Nanobody variants against an ArnR1-like winged helix protein

The surface this nanobody covered on its target, an ArnR1-like winged helix-turn-helix domain-containing protein, ran from one face of a helix across to the neighboring strands and loops. It mixed charged glutamates, lysines and arginines with small nonpolar valines.

Target sequence: MRRRSYIDVLVEILNEALNGCTKTRLIYRCNLNYQSSKRHLNKLLNARLLVKVKQTSNNATLYKTSEKGKELLQVLRRAKRLISG

Starting nanobody, 117 residues: QLQLVESGGGLVQAGGSMRLSCAASGFTGYVYIGWHRQAPGKQRELVAKIGFIFIYYDDSVKGRFTISRDNTKNTVYLQMNSLKVEDTAVYYCAANDESGGVLETYWGQGTQVTVSS

The two are predicted to dock like this:
Amino acid sequence: MRRRSYIDVLVEILNEALNGCTKTRLIYRCNLNYQSSKRHLNKLLNARLLVKVKQTSNNATLYKTSEKGKELLQVLRRAKRLISG
Amino acid sequence: QLQLVESGGGLVQAGGSMRLSCAASGFTGYVYIGWHRQAPGKQRELVAKIGFIFIYYDDSVKGRFTISRDNTKNTVYLQMNSLKVEDTAVYYCAANDESGGVLETYWGQGTQVTVSS
């Protein structure tokens, strides 16, 4: 069994949201439960690592990785490479 | 009021140098600033972007262009060296403001850069 660290979960969410993603799709794709998804998403929004975007066609709210989130994602990817290598 | 003001464009001979400036005012938080360009008949493309940690350059300008930021003046510069005729375009400064939790992108008016052979 592989356990995800807090950072692994952040990387997964930020990757999934790069081009915009609904909340339901994030929960499903990142294998989150309802309560942890609420806490993780609120943390990421408050830190401005995610931002909200409204779809005009269906009025849905998308979560999108911010420029700050993209920079963090790069830092985390490089850190994981150093640990693996 | 929120403003991006580009300056420094003009006419230059191939092989020459030019520095563009983008002065940002009215922003209350850190904004991500980049330079885009649009050549006649082409789509606008990202040239360089300066972030909090990382800098991006398009492959066509890497090694020739340098982006920098002066936080005391809230100004971003694009130093363009070894200019080529294909660098001819309108150059636009753009700022991504994410401080409000919704992405807002602001554009300057554009400055013409013309490189003659």

All structures and binding effects here were computed from models, and none was measured. Each design was made from the best one so far, called the template, and compared with it. Residues are numbered sequentially along each chain, without an antibody numbering scheme.

The first design carried N96I in the binder's CDR3 loop, where N96 had hydrogen bonded to target E67. The predicted consequence was stronger binding, and this design became the template. I96 rested against E67 with no hydrogen bond. A polar bond near the surface competes with water, so nonpolar contact with the glutamate's carbon stem may have been worth more.

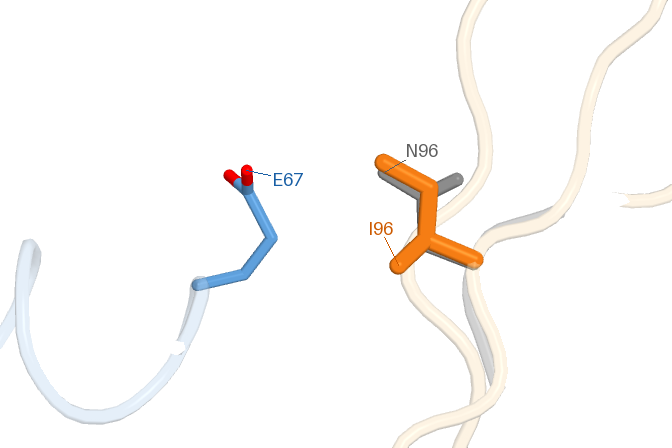
N96I beside target E67, with the old side chain in gray, the new one in orange and the target in blue. These views use one predicted model apiece and draw its polar contacts as dashes; the description keeps to bonds found in a majority of the models.

Next came Y32F+E98I+G100A. Binder Y32 had lain against target E67 and K68 and hydrogen bonded to E71. Binder E98 had touched target V51, S66 and E67, bonding to the E67 backbone, while G100 had grazed target R48. The predicted binding outlook was strongly negative. The variant could not be placed reliably on the target. Removing two hydrogen-bonding side chains was a plausible cause, though no single substitution could be blamed.

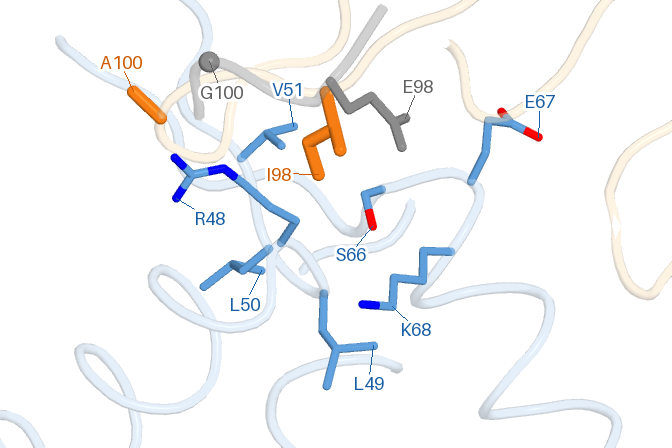
E98I and G100A, laid onto the earlier design's pose, near target R48, V51, S66 and E67.

Y32N changed only the CDR1 tyrosine that had met target E67, K68 and E71. With this substitution, the binder was expected to hold the target far less avidly, and the model gave no dependable bound arrangement. Asparagine can form hydrogen bonds, but it probably lacked the reach and broad ring that tyrosine laid across the helix.

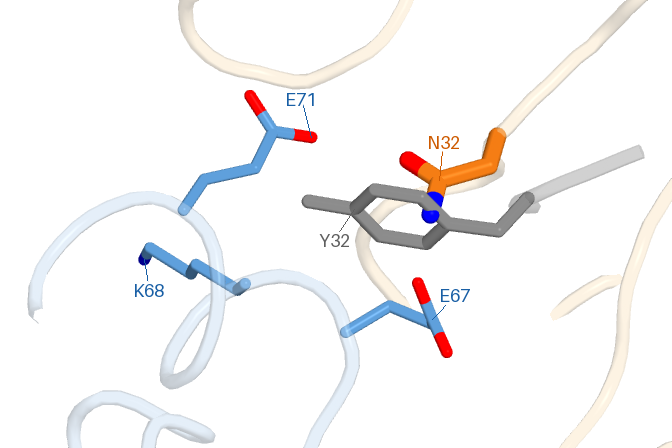
Y32N with target E67, K68 and E71.

I53L+F54Y+G100N altered two loops. In CDR2, I53 and F54 had both contacted target E71 and bonded to it through their backbones, and F54 had also covered target Q74, V75 and R78. Binder G100 had only skimmed target R48. The result was computed to be a much looser binder than the template, with no trustworthy pose. A reshaped side chain at 53 or an added hydroxyl at 54 might have fitted the helix poorly, but the effects could not be separated.

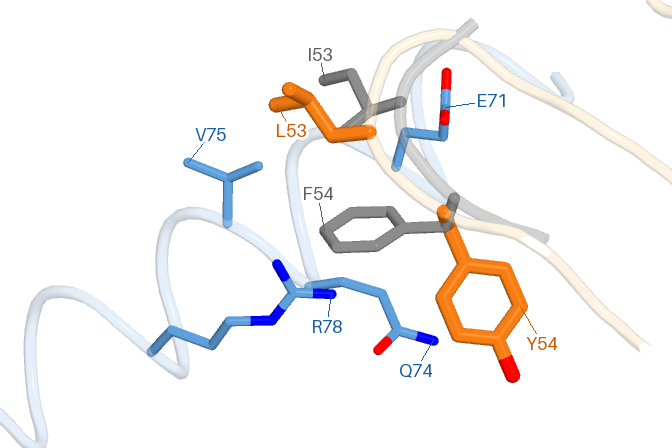
F54Y and I53L with target E71, Q74, V75 and R78.

G100S replaced the CDR3 glycine that brushed target R48, this time on its own. In the prediction it strongly favored binding, and it joined N96I in the template. S100 still made only glancing contact with R48, so the contacts did not explain the gain. Serine may have steadied the loop, since it allows fewer backbone shapes than glycine.

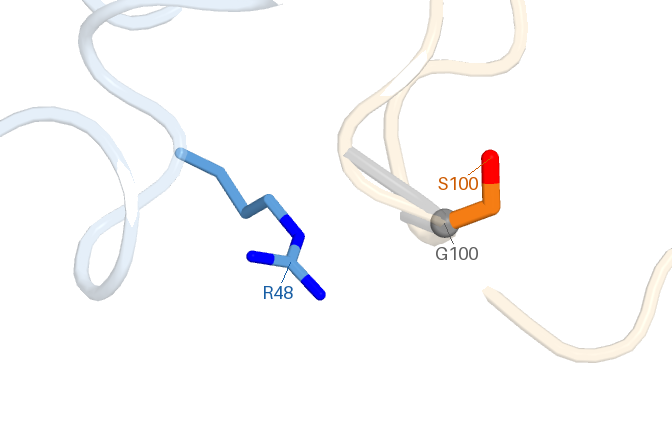
G100S near target R48.

The next design was F52I+V102W+L103Y. Binder F52 had bonded through its backbone to target E71, and V102 had touched target K54. Binder L103 had leaned on target V53 and paired backbone to backbone with K52. The modelled consequence was strengthened binding, and all three substitutions entered the template.

Both backbone bonds survived. W102 now spread over target K52, V53, K54 and T61, and Y103 added target K64. Elsewhere, binder Y32 settled against target E71, and binder I53 against target V75. Aromatic rings suit valines and the long carbon stems of lysines, so better coverage of the strands was a likely reason, although no substitution was tested alone.

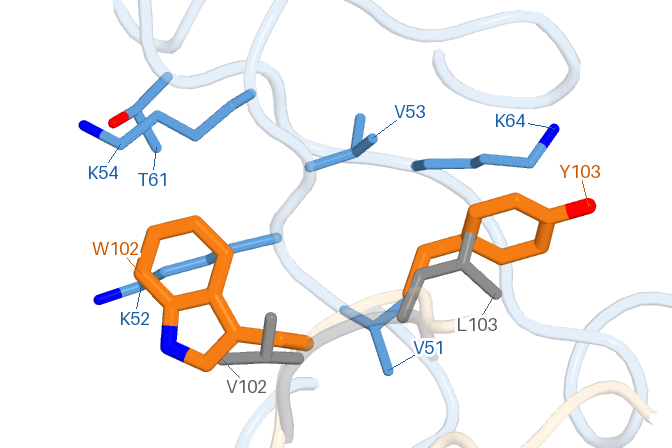
L103Y and V102W with target K52, V53, K54, T61 and K64.

S99E put an acid where binder S99 had made a backbone hydrogen bond to target R48. The predicted outlook for binding was neutral, so the template kept its serine. E99 made the same bond without forming a salt bridge to the arginine, and binder Y32 picked up contact with target K68. A bond made by the backbone probably depended little on the side chain.

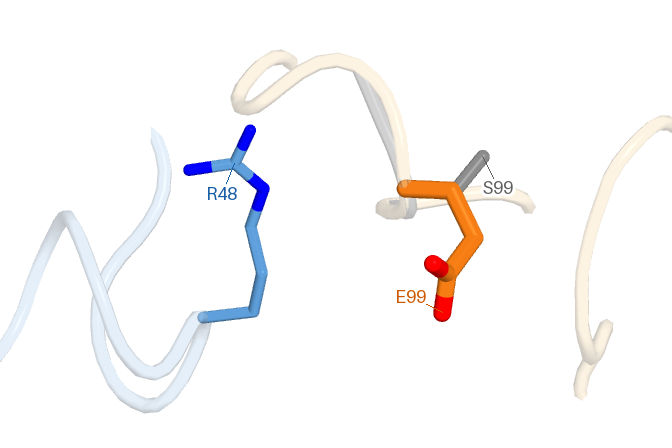
S99E near target R48.

S100H+G101M+Y103D reworked CDR3. S100 had skimmed target R48, G101 and Y103 had both paired with the backbone of target K52, and the Y103 ring had lain on target V53 and K64. With these substitutions, the binder was predicted to bind far less avidly.

Yet the backbone pairing held and H100 still grazed R48. M101 reached target L45, N46 and R48, while D103 touched target V51 and V53 and formed a salt bridge with K64. These contacts did not account for the drop. Giving up the serine, the flexible glycine or the aromatic ring may have cost more than they returned.

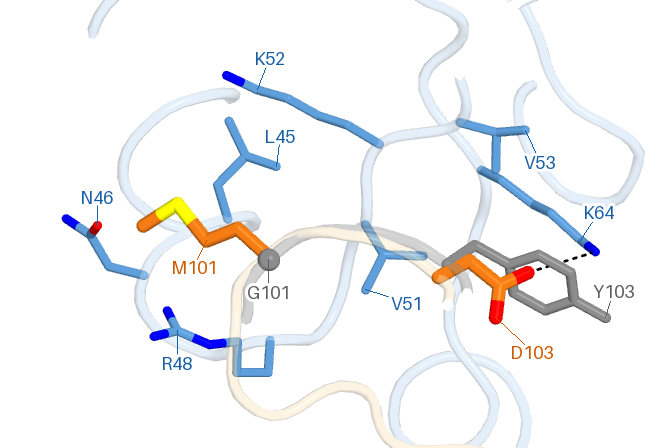
Y103D and G101M with target L45, N46, R48, V51, K52, V53 and K64.

In I52H+S99N+W102E, the first two positions had made backbone bonds to target E71 and R48 respectively, and W102 had covered target K52, V53, K54 and T61. The modelled binder was much looser than the template. H52 and N99 kept their bonds, but E102 found no lasting contact despite the nearby lysines, and binder E98 slipped off target V51. The lost tryptophan surface seemed the likeliest cause, though it was not isolated.

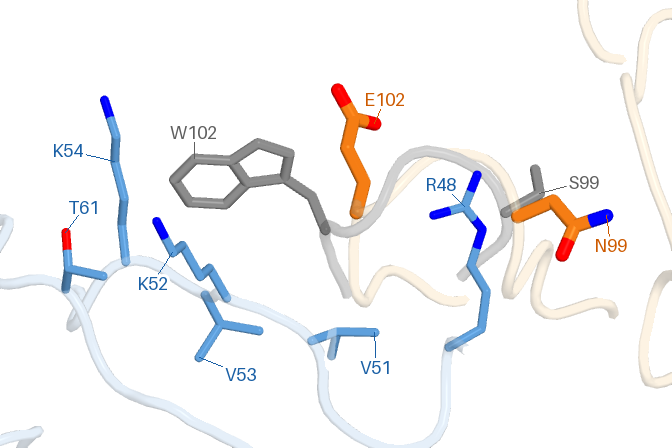
W102E and S99N with target R48, K52, V53, K54 and T61.

E98Q+G101Y+Y103L followed. Binder E98 had sat against target V51, S66 and the like-charged E67. G101 and Y103 had held the target K52 backbone, with Y103 also touching V53 and K64. Together the substitutions were predicted to disfavor binding heavily.

Q98 removed the charge conflict and kept the bond to the E67 backbone, but no longer nestled against that residue. Y101 gained contacts with target L45, N46 and R48, while L103 traded target K64 for V51, and binder I53 lost target V75. Once again, replacing G101 and Y103 together accompanied a loss, perhaps because loop shape and aromatic cover mattered more than added contacts.

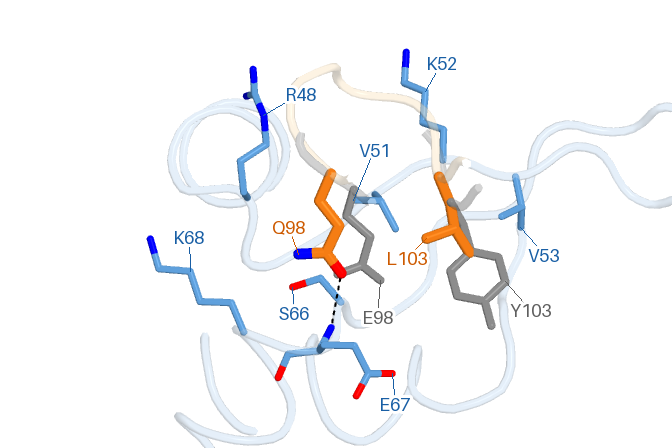
E98Q and Y103L with target R48, V51, K52, V53, S66 and E67.

S99T added a methyl group to the serine whose backbone bonded to target R48. The computed consequence was roughly preserved binding, and the template stayed as it was. T99 kept that bond, as glutamate had, which again suggested a position tolerant of different side chains.

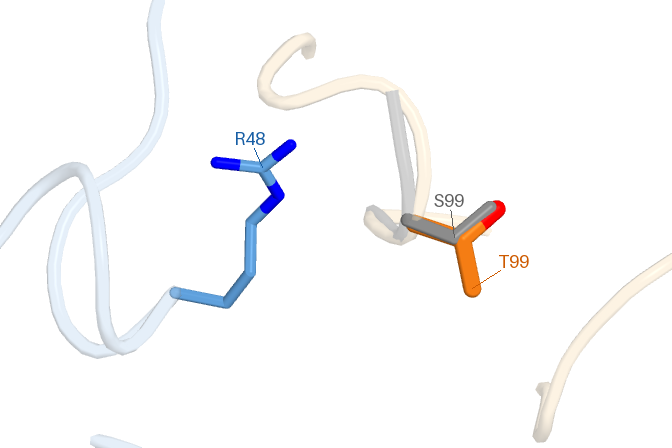
S99T near target R48.

G101E changed only the glycine paired with the backbone of target K52. The binding outlook was negative in the prediction. E101 kept the pairing, lay against K52 and formed a salt bridge with it, and binder Y32, S100 and Y103 gained contacts too. The contacts thus left the loss unexplained. Glycine may have allowed a backbone shape that larger residues strained, which would also fit the methionine and tyrosine designs.

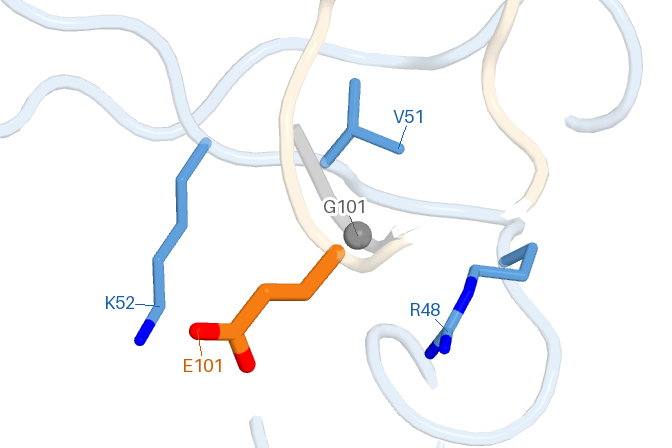
G101E with target R48, V51 and K52.

I96K placed a positive charge where the binder's isoleucine had rested on target E67. With it, the binder was expected to bind much less avidly. K96 formed a salt bridge with E67, but it also came close to target K70, and binder W102 lost target T61. Repulsion from K70 and the cost of stripping water from a lysine may have outweighed the new ion pair.

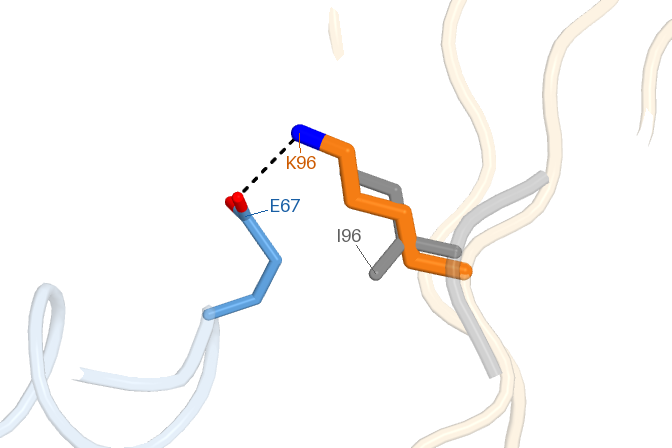
I96K beside target E67.

Y32E+G51S+F54T changed residues facing the helix. Y32 had touched target E67 and hydrogen bonded to E71, G51 had just reached E71, and F54 had spanned target E71, Q74, V75 and R78. This was predicted to make a far looser binder than the template.

E32 brought a negative charge near E67, and T54 had no stable contact. S51 bonded to E67 and binder I53 met target K70 and Q74, but the salt bridge from binder K49 to E67 disappeared, as did the CDR2 backbone bonds to E71. Removing both rings and adding an acid probably disrupted the fit along the helix.

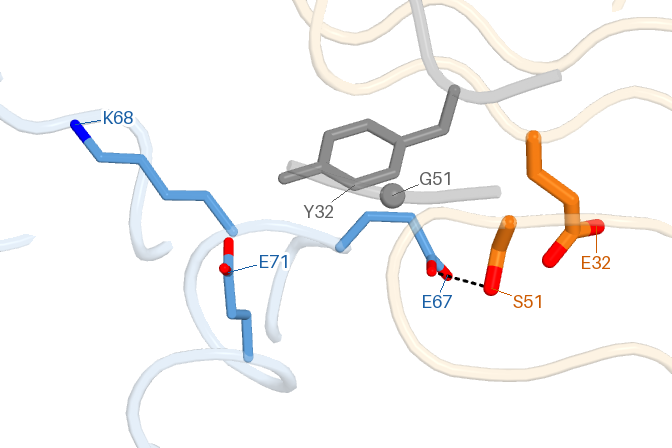
Y32E and G51S with target E67, K68 and E71.

I96Y swapped the isoleucine on target E67 for an aromatic residue. In the model, this substitution disfavored binding. Y96 still lay against E67, and binder Y32, K49 and Y103 gained contacts, but binder I53 lost target V75. The ring may have been bulky enough to shift the interface at a spot better suited to a compact nonpolar group.

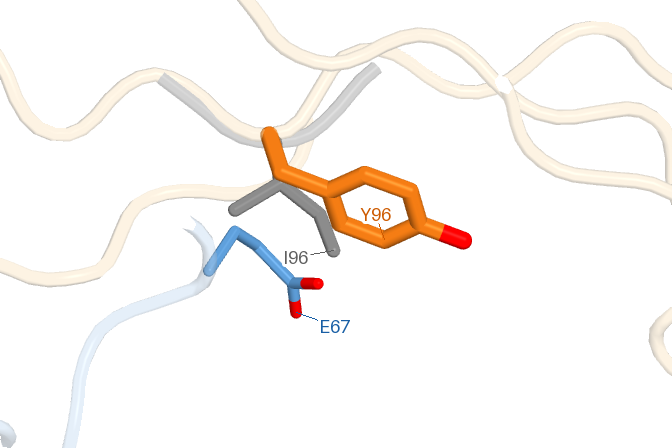
I96Y beside target E67.

I52F+F54T+W102V combined two returns to starting residues with a threonine at 54. Binder I52 and F54 had made backbone bonds to target E71, F54 had covered the helix out to R78, and W102 had lain across the strands. The predicted consequence was greatly weakened binding, and no reliable complex emerged. Shrinking the large side chains on both helix and strands probably removed too much contact surface at once.

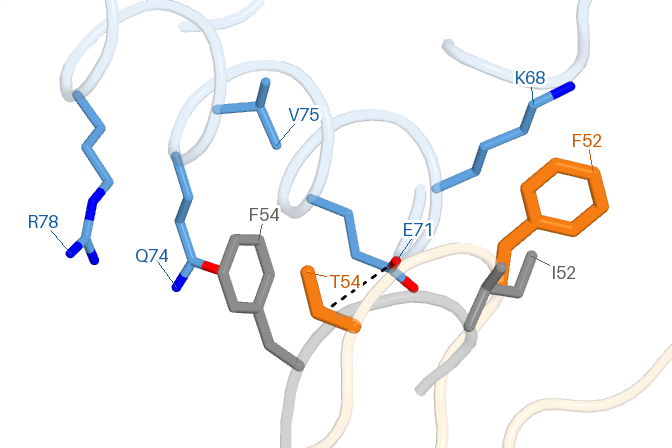
F54T and I52F with target K68, E71, Q74, V75 and R78.

The best design overall was F52I+N96I+G100S+V102W+L103Y. Its predicted binding ranked far above that of the start, and its interface was modelled with confidence.

Final sequence: QLQLVESGGGLVQAGGSMRLSCAASGFTGYVYIGWHRQAPGKQRELVAKIGIIFIYYDDSVKGRFTISRDNTKNTVYLQMNSLKVEDTAVYYCAAIDESSGWYETYWGQGTQVTVSS

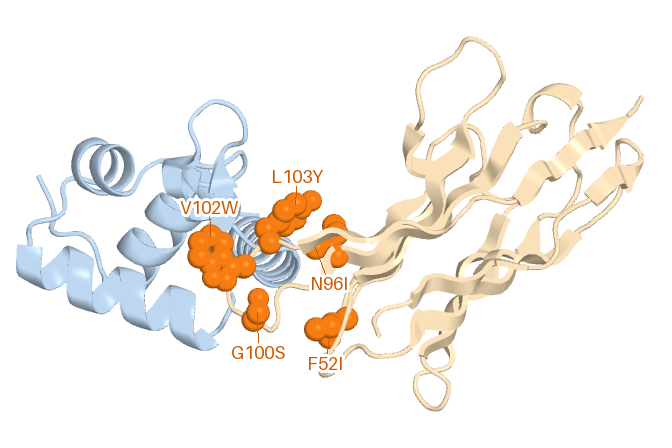
The whole final complex, with the target in pale blue, the binder in pale orange and side chains that differ from the start as orange spheres.

On the target's helix, the predictions favored aromatic residues at binder positions 32 and 54, CDR2 backbone bonds to target E71, and a salt bridge from binder K49 to target E67. At binder position 96 they preferred compact, nonpolar isoleucine to asparagine, lysine or tyrosine. On the strands they favored serine at 100, glycine at 101, and the broad rings of W102 and Y103 around a backbone pairing with target K52. Position 99 tolerated change. Single substitutions supported the preferences at 32, 96, 100 and 101, whereas the case for F54, E98, W102 and Y103 rested on combined ones.

The predictions argued against shrinking the aromatic side chains, enlarging G101, or adding a charge simply because the target offered the opposite one. Every design that gained a salt bridge ranked below its template. Charged as this surface was, the models favored covering its valines and the carbon stems of its charged residues while keeping the backbone hydrogen bonds intact.